The target is a nucleotidyl transferase of the AbiEii/AbiGii toxin family, from Bacteroidota.

Target sequence: MTRCFVLSDLFAGKMHALVFRNWKSRVKGRDWYDFEWYVRNGTELNFDHLQERIRQFDGLELNKEQFIEKLKERLAHTDINAVKRDVQRFVVNPEELEIWSNDYFLQVADMIRFK

Starting antibody Fv, numbered sequentially along each chain: VH: EVQLVESGGGLVQPGGSLRLSCAASGFDFNRYPMNWVRQAPGKGLEWVGEIRLKVQDYTTHYAESVKGRFTISRDDSKNSLYLQMNSLKTEDTAVYYCARDIALLGRKSSRSISLYPWGQGTTVTVSS VL: DIVMTQTPLSLSVTPGQPASISCKSSQSLLSSNGKTYLNWVLQKPGQSPQRLIYEASNRASGVPDRFSGSGSGTDFTLKISRVEAEDVGVYYCMQSLSPPTFGQGTKLEIK

A model of the two together, with the target as the first chain:
């Protein structure tokens, strides 16, 4: 199915943004919302595509385990309240954010499925 | 408006079968684990079982009192949750509620933060 | 299964007076992630259950601030600072650390 292939590439793009975005300015909560959405949707992550983006834009070569480690580092150390404040402007049902915590997103990361 | 509506309750004889449905609206149904909870007449609340997400392979868990007799399923394309009840007993007489699970995604089991919302309930009476 | 024990099972309260409900669990509800999986649920007469408190002390959206939850480990308390007529119903504590289990319920009535 052609749309499933496109989604796995889009997920890869979001994962690149989530982990490697320069957040010196404002945290972009939309990246966290989309990450959760892709995982809950059961979308498979195209790691080959993600690896290509990391090599091309960041000059790094990471395997899956190294990428997950970097992802978890970002998820564990970002101010979750800043993330929640940023995304609240876009969320129709604010109760969706009740479960958001650093630990929650570490569990979301454990549920990633690779293509 | 987030809403859950149960249906399919009725009167059934011991040993019989019944299928309950729960129609969801106002939220992305496929993003949430779902639960069945029941309440016997004049009694407290009793958890019946859960069904998890597609990403969790739709795994189910059941209270010991119903294991092997009840089956929970879901159809994400129809925003619907189901409870198939077989080999019914008089102690299964209760109001049956569906509830959305605000759960953590976990490898071992879901850890619910809260159950919200609850449907209005549908009554099952098992009597000869 | 984690056993949840509520006391008292029934309360009769004069309007405007405080109420307090105790809930004890057979094992700690504190998870390694630092969260406590204790909930309070209210079932008003003729209605389905509704959430009041999650994670031991967090009020759900729309719940009046006269409701408060406290406690840790195995011992938990729900307090209503000033009982109002609309507070009548049965209050349940519920653990959600594992498959959910409920206390027996505490029926609150107006005297």
């Amino acid at each position: 199915m052609t749309r499933c292939f496109v989604l796995s590439d889009l997920f890869a793009g979001k994962m690149h943004a989530l982990v490697f975005r320069n957040w010196k300015s404002r945290v972009k909560g939309r990246d966290w919302y989309d990450f959760e959405w892709y995982v809950r949707n059961g979308t498979e992550l195209n790691f080959d595509h993600l690896q290509e983006r990391i090599r091309q834009f960041d000059g790094l070569e990471l395997n899956k385990e190294q990428f997950i480690e970097k992802l978890k580092e970002r998820l564990a150390h970002t101010d979750i309240n800043a993330v929640k404040r940023d995304v609240q402007r876009f969320v129709v049902n604010p109760e969706e954010l009740e479960i958001w915590s650093n630990d929650y997103f570490l569990q979301v990361a454990d549920m990633i499925r690779f293509k | 408006e987030v809403q859950l509506v149960e249906s399919g309750g009725g009167l059934v004889q011991p040993g019989g079968s019944l299928r309950l449905s729960c129609a969801a609206s106002g939220f992305d149904f496929n993003r949430y684990p779902m639960n069945w909870v029941r309440q016997a007449p004049g009694k407290g609340l009793e958890w019946v079982g859960e069904i998890r997400l597609k990403v969790q392979d739709y795994t189910t868990h059941y209270a010991e009192s119903v294991k092997g007799r009840f089956t929970i399923s879901r159809d994400d394309s129809k925003n619907s949750l189901y409870l198939q009840m077989n080999s019914l007993k008089t102690e299964d007489t209760a109001v049956y509620y569906c509830a959305r699970d605000i759960a953590l995604l976990g490898r071992k089991s879901s850890r619910s933060i809260s159950l919200y919302p609850w449907g209005q309930g549908t009554t099952v009476t098992v009597s000869s | 299964d984690i056993v949840m024990t509520q006391t008292p099972l029934s309360l009769s309260v004069t309007p405007g007076q405080p109420a307090s409900i105790s809930c004890k669990s057979s094992q700690s509800l504190l998870s390694s992630n630092g969260k406590t999986y204790l909930n309070w649920v209210l079932q008003k007469p003729g209605q389905s259950p509704q959430r009041l408190i999650y994670e031991a002390s967090n009020r759900a959206s729309g719940v009046p601030d006269r409701f408060s939850g406290s406690g840790s480990g195995t011992d938990f308390t729900l307090k209503i600072s000033r009982v109002e007529a609309e507070d009548v119903g049965v209050y349940y504590c519920m653990q959600s650390l594992s498959p959910p289990t409920f206390g027996q319920g505490t029926k609150l009535e107006i005297k």

All structures and effects on binding described here are computed predictions, not measurements.

## Design 1: VH Leu53Glu

Problem: The starting Fv is the first reference. What happens when Leu53Glu puts a negative charge in its VH CDR2?

Solution: The design ranks about the same, so the reference stays. VH Leu53 rests against target Arg40. A glutamate could in principle pair with that arginine, but it finds no stable partner. Elsewhere, packing on target Met111 and Ile99 is reduced, while the backbone of VL Ser61 gains a hydrogen bond to target Glu98, which may compensate.

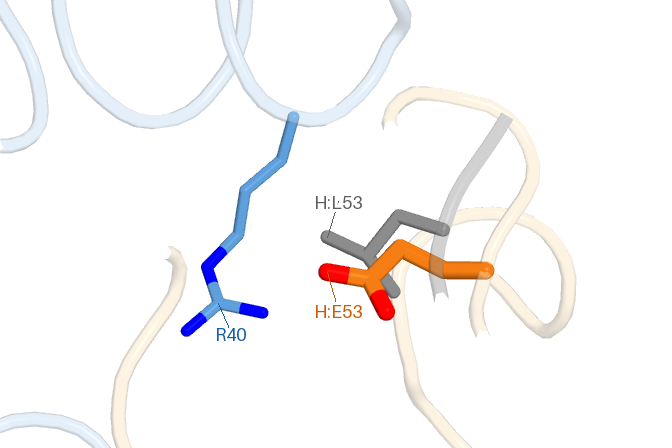
VH Leu53Glu beside target Arg40, with the old side chain in gray, the new one in orange and the target in blue. Dashes in these pictures mark polar contacts in a single prediction; the text goes by what most predictions agree on, which may be fewer bonds.

## Design 2: VH Leu104Tyr and Leu105Val

Problem: In VH CDR3, Leu104Tyr enlarges one side chain and Leu105Val shortens the next. How does the pair fare?

Solution: Predicted affinity is essentially unchanged, and neither mutation is kept. VH residue 104 still touches the target's Tyr104 but trades target Gln107 for Ile99. VH Val105 keeps the contact with target Arg40 and loses Val108, and VH Ile102 leaves target Ile99. This patch seems to accept more than one arrangement of hydrophobic side chains.

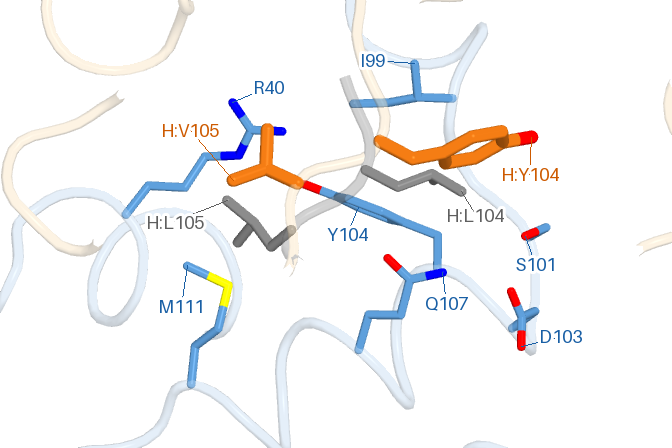
VH Leu104Tyr and Leu105Val among target residues including Arg40, Ile99, Tyr104 and Gln107.

## Design 3: VH Gln56Met

Problem: Does Gln56Met, a polar-to-nonpolar swap in VH CDR2, make a difference?

Solution: It ranks level with the reference and is set aside. VH Gln56 only grazes target Met111, so it probably has little to lose. The methionine design has no reliably modelled pose, leaving its contacts unknown.

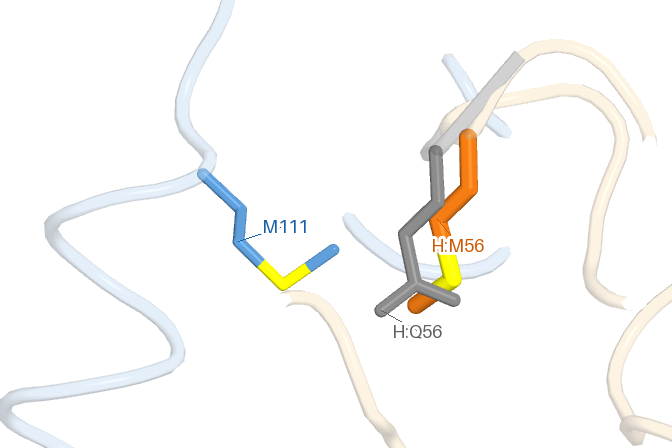
VH Gln56Met with target Met111.

## Design 4: VH Arg31Glu and Gly106Pro

Problem: What follows from combining a charge reversal in VH CDR1, Arg31Glu, with Gly106Pro in VH CDR3?

Solution: The pair is expected to reduce affinity and is dropped. In the reference, VH Arg31 forms salt bridges with target Glu36 and Glu96, hydrogen-bonds to Tyr33 and lies against Trp37 and Arg40. VH Gly106 merely brushes target Gln107 and Met111.

The new pose is uncertain. Glutamate would plausibly be repelled by the two target acids, and proline could distort CDR3, but this design cannot separate the effects.

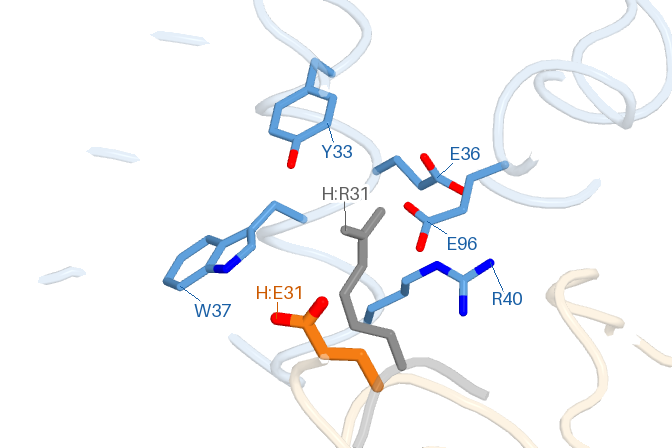
VH Arg31Glu with target Tyr33, Glu36, Trp37, Arg40 and Glu96.

## Design 5: VH Tyr32Arg

Problem: How does a second arginine in VH CDR1, from Tyr32Arg, affect the ranking?

Solution: The design ranks worse, so tyrosine stays. VH Tyr32 has only marginal contact with target Arg40 and Glu96, and the arginine cannot be placed with confidence. Repulsion from target Arg40 or lost support for the loop is conceivable, but the contacts do not explain the result.

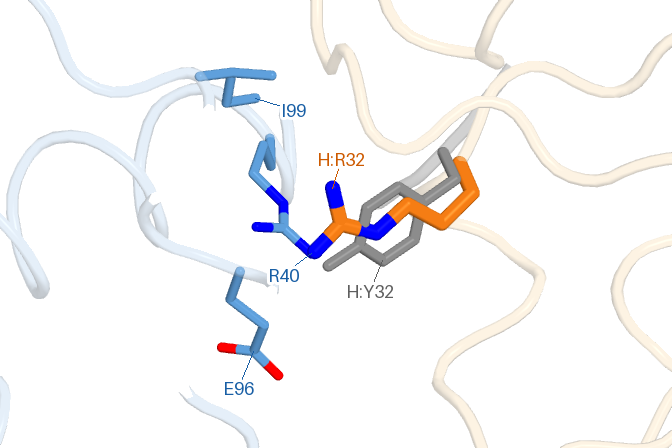
VH Tyr32Arg with target Arg40, Glu96 and Ile99.

## Design 6: VL Lys35Arg

Problem: Lys35Arg exchanges one positive side chain for another in VL CDR1. What is the effect?

Solution: The mutation is expected to enhance affinity greatly, and this design becomes the reference. VL Lys35 hardly reaches target Ser101, whereas arginine hydrogen-bonds to both Ser101 and the backbone of target Ile99. Its broad guanidinium group has several donors, which probably lets it span the two sites.

Elsewhere, VH Arg107 gains a hydrogen bond to the backbone of target Asp110 and packs against Met111, which may contribute too. VH Ile102 loses its packing with target Ile99.

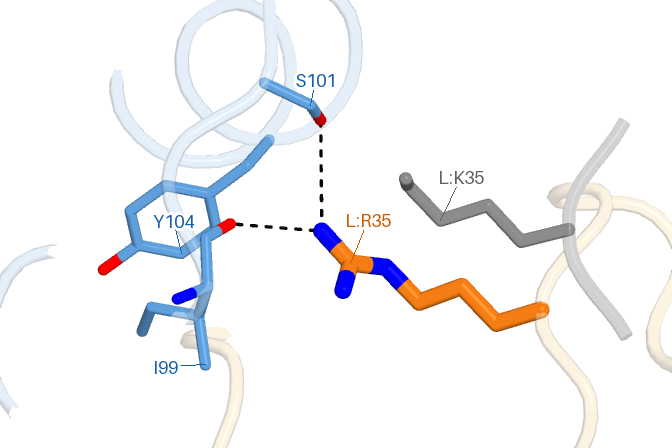
VL Lys35Arg with target Ile99, Ser101 and Tyr104.

## Design 7: VH Asn30Phe

Problem: What comes of replacing a small amide with an aromatic ring in VH CDR1, through Asn30Phe?

Solution: This design ranks better and takes over as the reference. VH Asn30 hydrogen-bonds to target Asn41. Phenylalanine gives up that bond and instead lies against target Trp37, Arg40 and Asn41, while VH Tyr32 gains a hydrogen bond to target Glu96. Tryptophan and arginine both offer broad surfaces to a ring, and the added packing likely outweighs the lost bond.

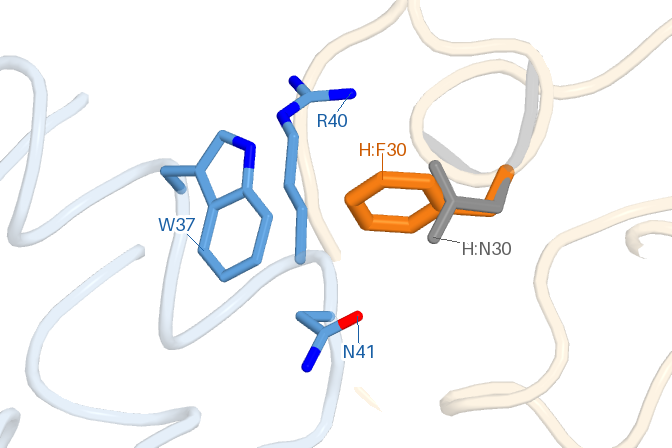
VH Asn30Phe with target Trp37, Arg40 and Asn41.

## Design 8: VL Glu55His

Problem: Glu55His removes a negative charge from VL CDR2. How does the design compare?

Solution: It ranks worse and is not kept. Both side chains make only glancing contact with target Glu98, so the cause may be indirect. VH Arg100 loses its salt bridge and packing with target Glu95. New contacts elsewhere, including a salt bridge from VH Asp57 to target Arg113, apparently do not make up for that.

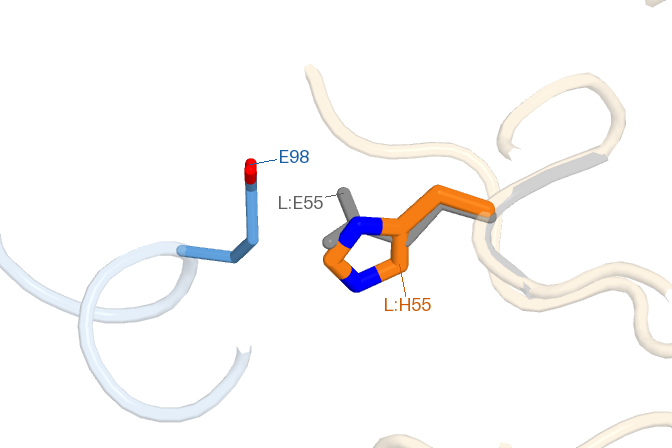
VL Glu55His near target Glu98, with the old binder overlaid on the new pose.

## Design 9: VH Arg31Leu and Leu53Glu

Problem: What happens when Arg31Leu in VH CDR1 accompanies Leu53Glu in VH CDR2?

Solution: Together they are expected to reduce affinity sharply, and the reference stands. VH Leu31 touches target Arg40 and Asn41 but cannot replace the arginine's bonds to target Tyr33, Glu36 and Glu96. VH Glu53 again has no steady partner, and hydrogen bonds from VH Tyr32 and Val55 to the target also disappear.

Leu53Glu alone is neutral in design 1, albeit on an earlier reference, so losing VH Arg31 is the likelier cause.

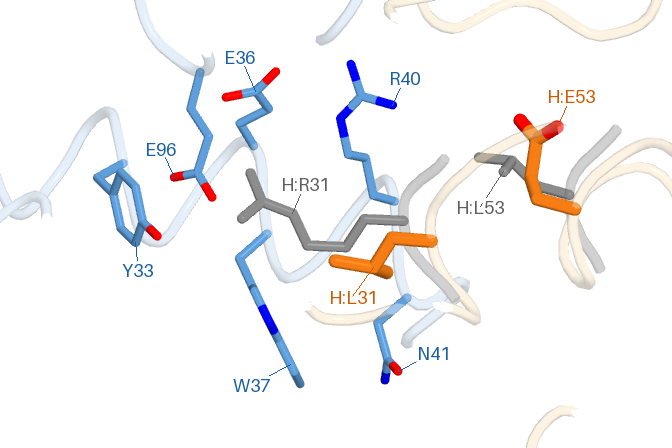
VH Arg31Leu and Leu53Glu with target Tyr33, Glu36, Trp37, Arg40, Asn41 and Glu96.

## Design 10: VH Tyr116Arg

Problem: Tyr116Arg places a positive charge near the end of VH CDR3. Where does this design rank?

Solution: It ranks far worse and is discarded. VH Tyr116 packs against target Glu95. Arginine keeps that contact, hydrogen-bonds to the same residue's backbone and forms salt bridges with target Glu95 and Glu98. However, VH Arg100 loses its hold on target Glu95, and VH Leu105 leaves target Val39. The new arginine seems to compete with the existing one, so attractive local contacts come at a cost to the wider interface.

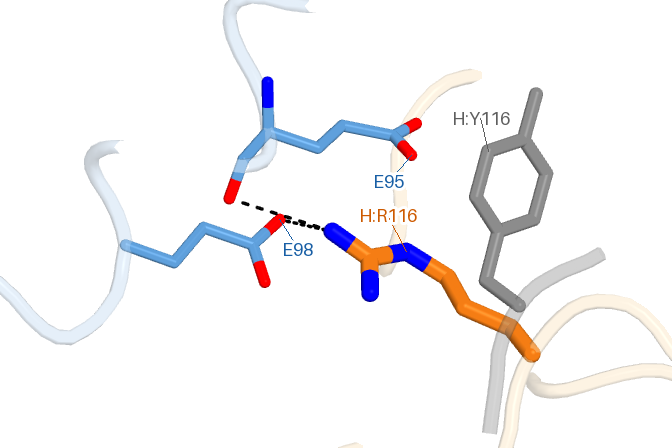
VH Tyr116Arg with target Glu95 and Glu98.

## Design 11: VH Ile102Leu and Arg107Lys

Problem: What do two conservative mutations in VH CDR3, Ile102Leu and Arg107Lys, do together?

Solution: They are expected to enhance affinity, and both enter the reference. VH Ile102 only skims target Glu95, Glu98 and Ile99, while leucine settles against Glu95. VH Lys107 retains the packing with target Met111 but lacks the arginine's hydrogen bond to the Asp110 backbone. Leucine's different branching may fit the surface better, though neither mutation is tested alone and neither can take the credit.

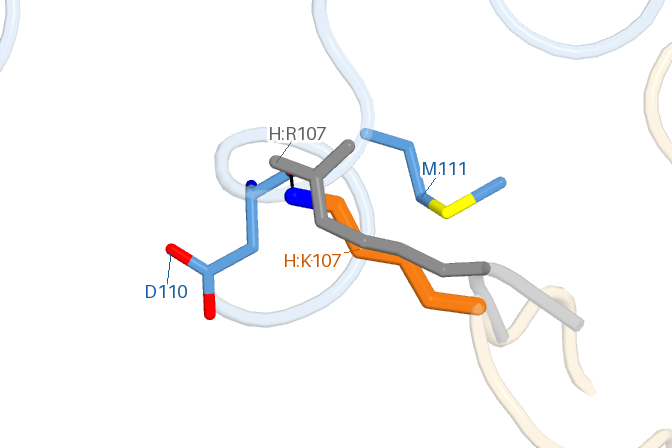
VH Arg107Lys with target Asp110 and Met111.

## Design 12: VH Gly106Ser

Problem: Does adding a small polar side chain to VH CDR3, with Gly106Ser, change the prediction?

Solution: The design ranks worse, and glycine is retained. Either residue scarcely touches target Met111, and VH Leu105 even gains contact with target Val108, so the contacts offer no explanation. The loop may need glycine's backbone freedom, an idea also consistent with design 4.

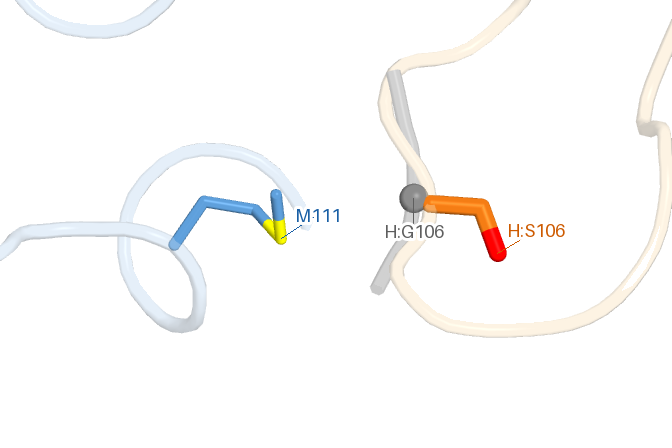
VH Gly106Ser with target Met111.

## Design 13: VH Arg100His

Problem: What is the result of Arg100His, at the base of VH CDR3?

Solution: It is expected to reduce affinity substantially and is rejected. VH Arg100 lies against target Glu95 and forms a salt bridge with it. Histidine, shorter and mostly uncharged, makes no lasting target contact, and the Fv adopts a different pose. This suggests that the salt bridge helps position the binder.

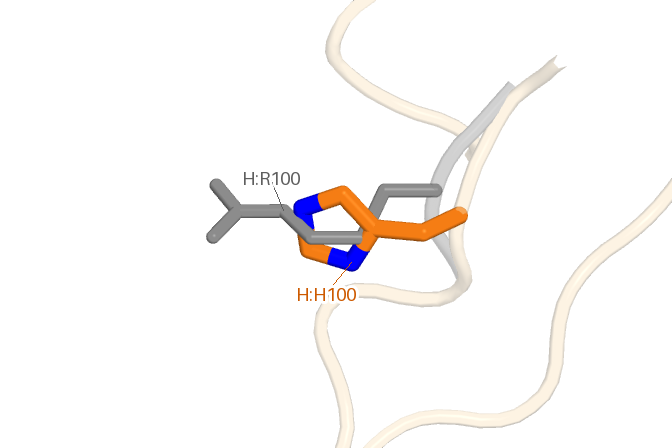
VH Arg100His, with the old binder overlaid on the new pose and no target residue near enough to draw.

## Design 14: VL Tyr54Arg

Problem: How does the Fv respond to Tyr54Arg, in the VL framework?

Solution: The design ranks far worse, leaving the reference in place. VL Tyr54 packs against target Glu98, and arginine preserves this while adding a salt bridge. Yet VH Arg100 and Leu102 lose their packing with target Glu95, as does VH Leu105 with target Tyr104. VL Arg51 already pairs with target Glu98 in the reference, so another arginine may add little while unsettling VH CDR3.

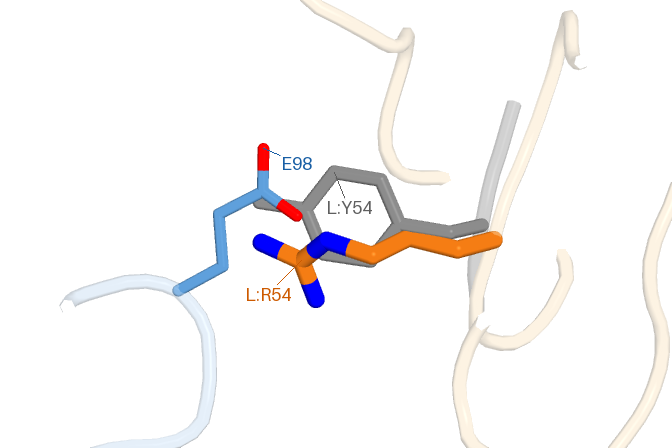
VL Tyr54Arg with target Glu98.

## Design 15: VH Arg100Tyr

Problem: Arg100Tyr brings a large, neutral aromatic residue to the base of VH CDR3. How does it fare?

Solution: This mutation is expected to reduce affinity greatly and is not adopted. Tyrosine hydrogen-bonds to target Asn93 but gives up the salt bridge and packing with Glu95. The hydrogen bonds from VH Gly26 to target Asn93 and from VL Arg35 to target Ile99 are also lost. VL Arg51 gains a salt bridge to target Glu95 without rescuing the design, which suggests that it matters where the positive charge comes from.

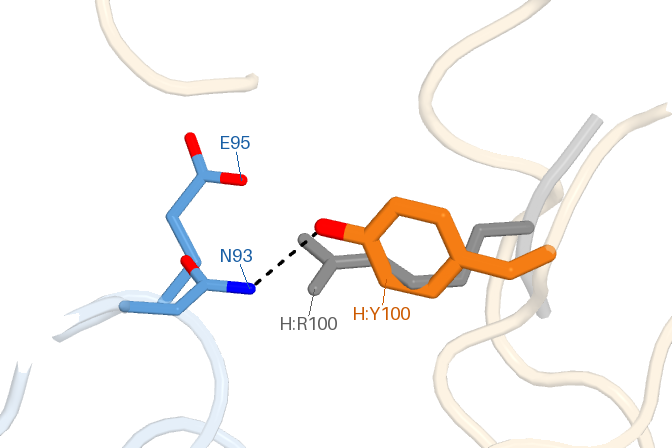
VH Arg100Tyr with target Asn93 and Glu95.

## What the predictions favor

Design 11 is the best overall and ranks far better than the start, with a confidently predicted interface. It carries VL Lys35Arg and VH Asn30Phe, Ile102Leu and Arg107Lys.

Final sequence: VH: EVQLVESGGGLVQPGGSLRLSCAASGFDFFRYPMNWVRQAPGKGLEWVGEIRLKVQDYTTHYAESVKGRFTISRDDSKNSLYLQMNSLKTEDTAVYYCARDLALLGKKSSRSISLYPWGQGTTVTVSS VL: DIVMTQTPLSLSVTPGQPASISCKSSQSLLSSNGRTYLNWVLQKPGQSPQRLIYEASNRASGVPDRFSGSGSGTDFTLKISRVEAEDVGVYYCMQSLSPPTFGQGTKLEIK

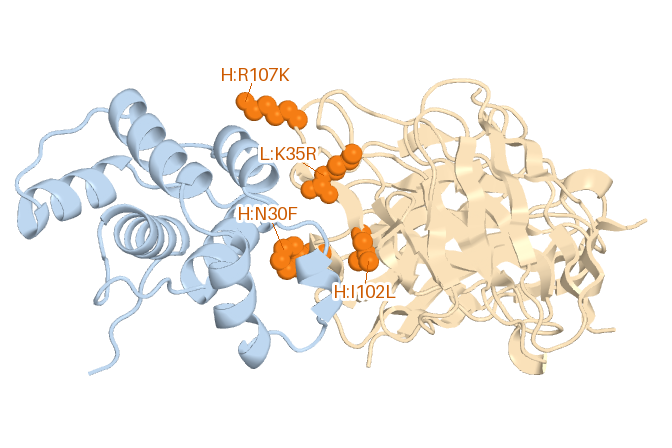
The final complex, with the target in pale blue, the binder in pale orange and side chains that differ from the start as orange spheres.

The predictions favor arginine at three particular sites. VH Arg31 engages target Tyr33, Glu36 and Glu96; VH Arg100 pairs with target Glu95; and VL Arg35 hydrogen-bonds to target Ile99 and Ser101. VL Arg51 also pairs with target Glu98, though no mutation tests it.

Around these, the favored interface relies on packing. Aromatic residues suit VH 30, against target Trp37 and Asn41, and VH 116 and VL 54, against target Glu95 and Glu98 respectively. Hydrophobic residues at VH 104 and 105 cover the target surface around Arg40, Ile99, Tyr104 and Met111, with some latitude in shape. VH Leu102 and Lys107 are favored as a pair, while the single mutations at VH 53 and 56 make little difference.

The predictions argue against replacing VH Arg31, VH Arg100, VH Gly106 or VL Glu55. They also disfavor turning the tyrosines at VH 32, VH 116 and VL 54 into arginines, despite the nearby target acids. Above all, they favor keeping VH Arg100 seated on target Glu95: every design seen to loosen that contact ranks worse, even when it gains a salt bridge elsewhere.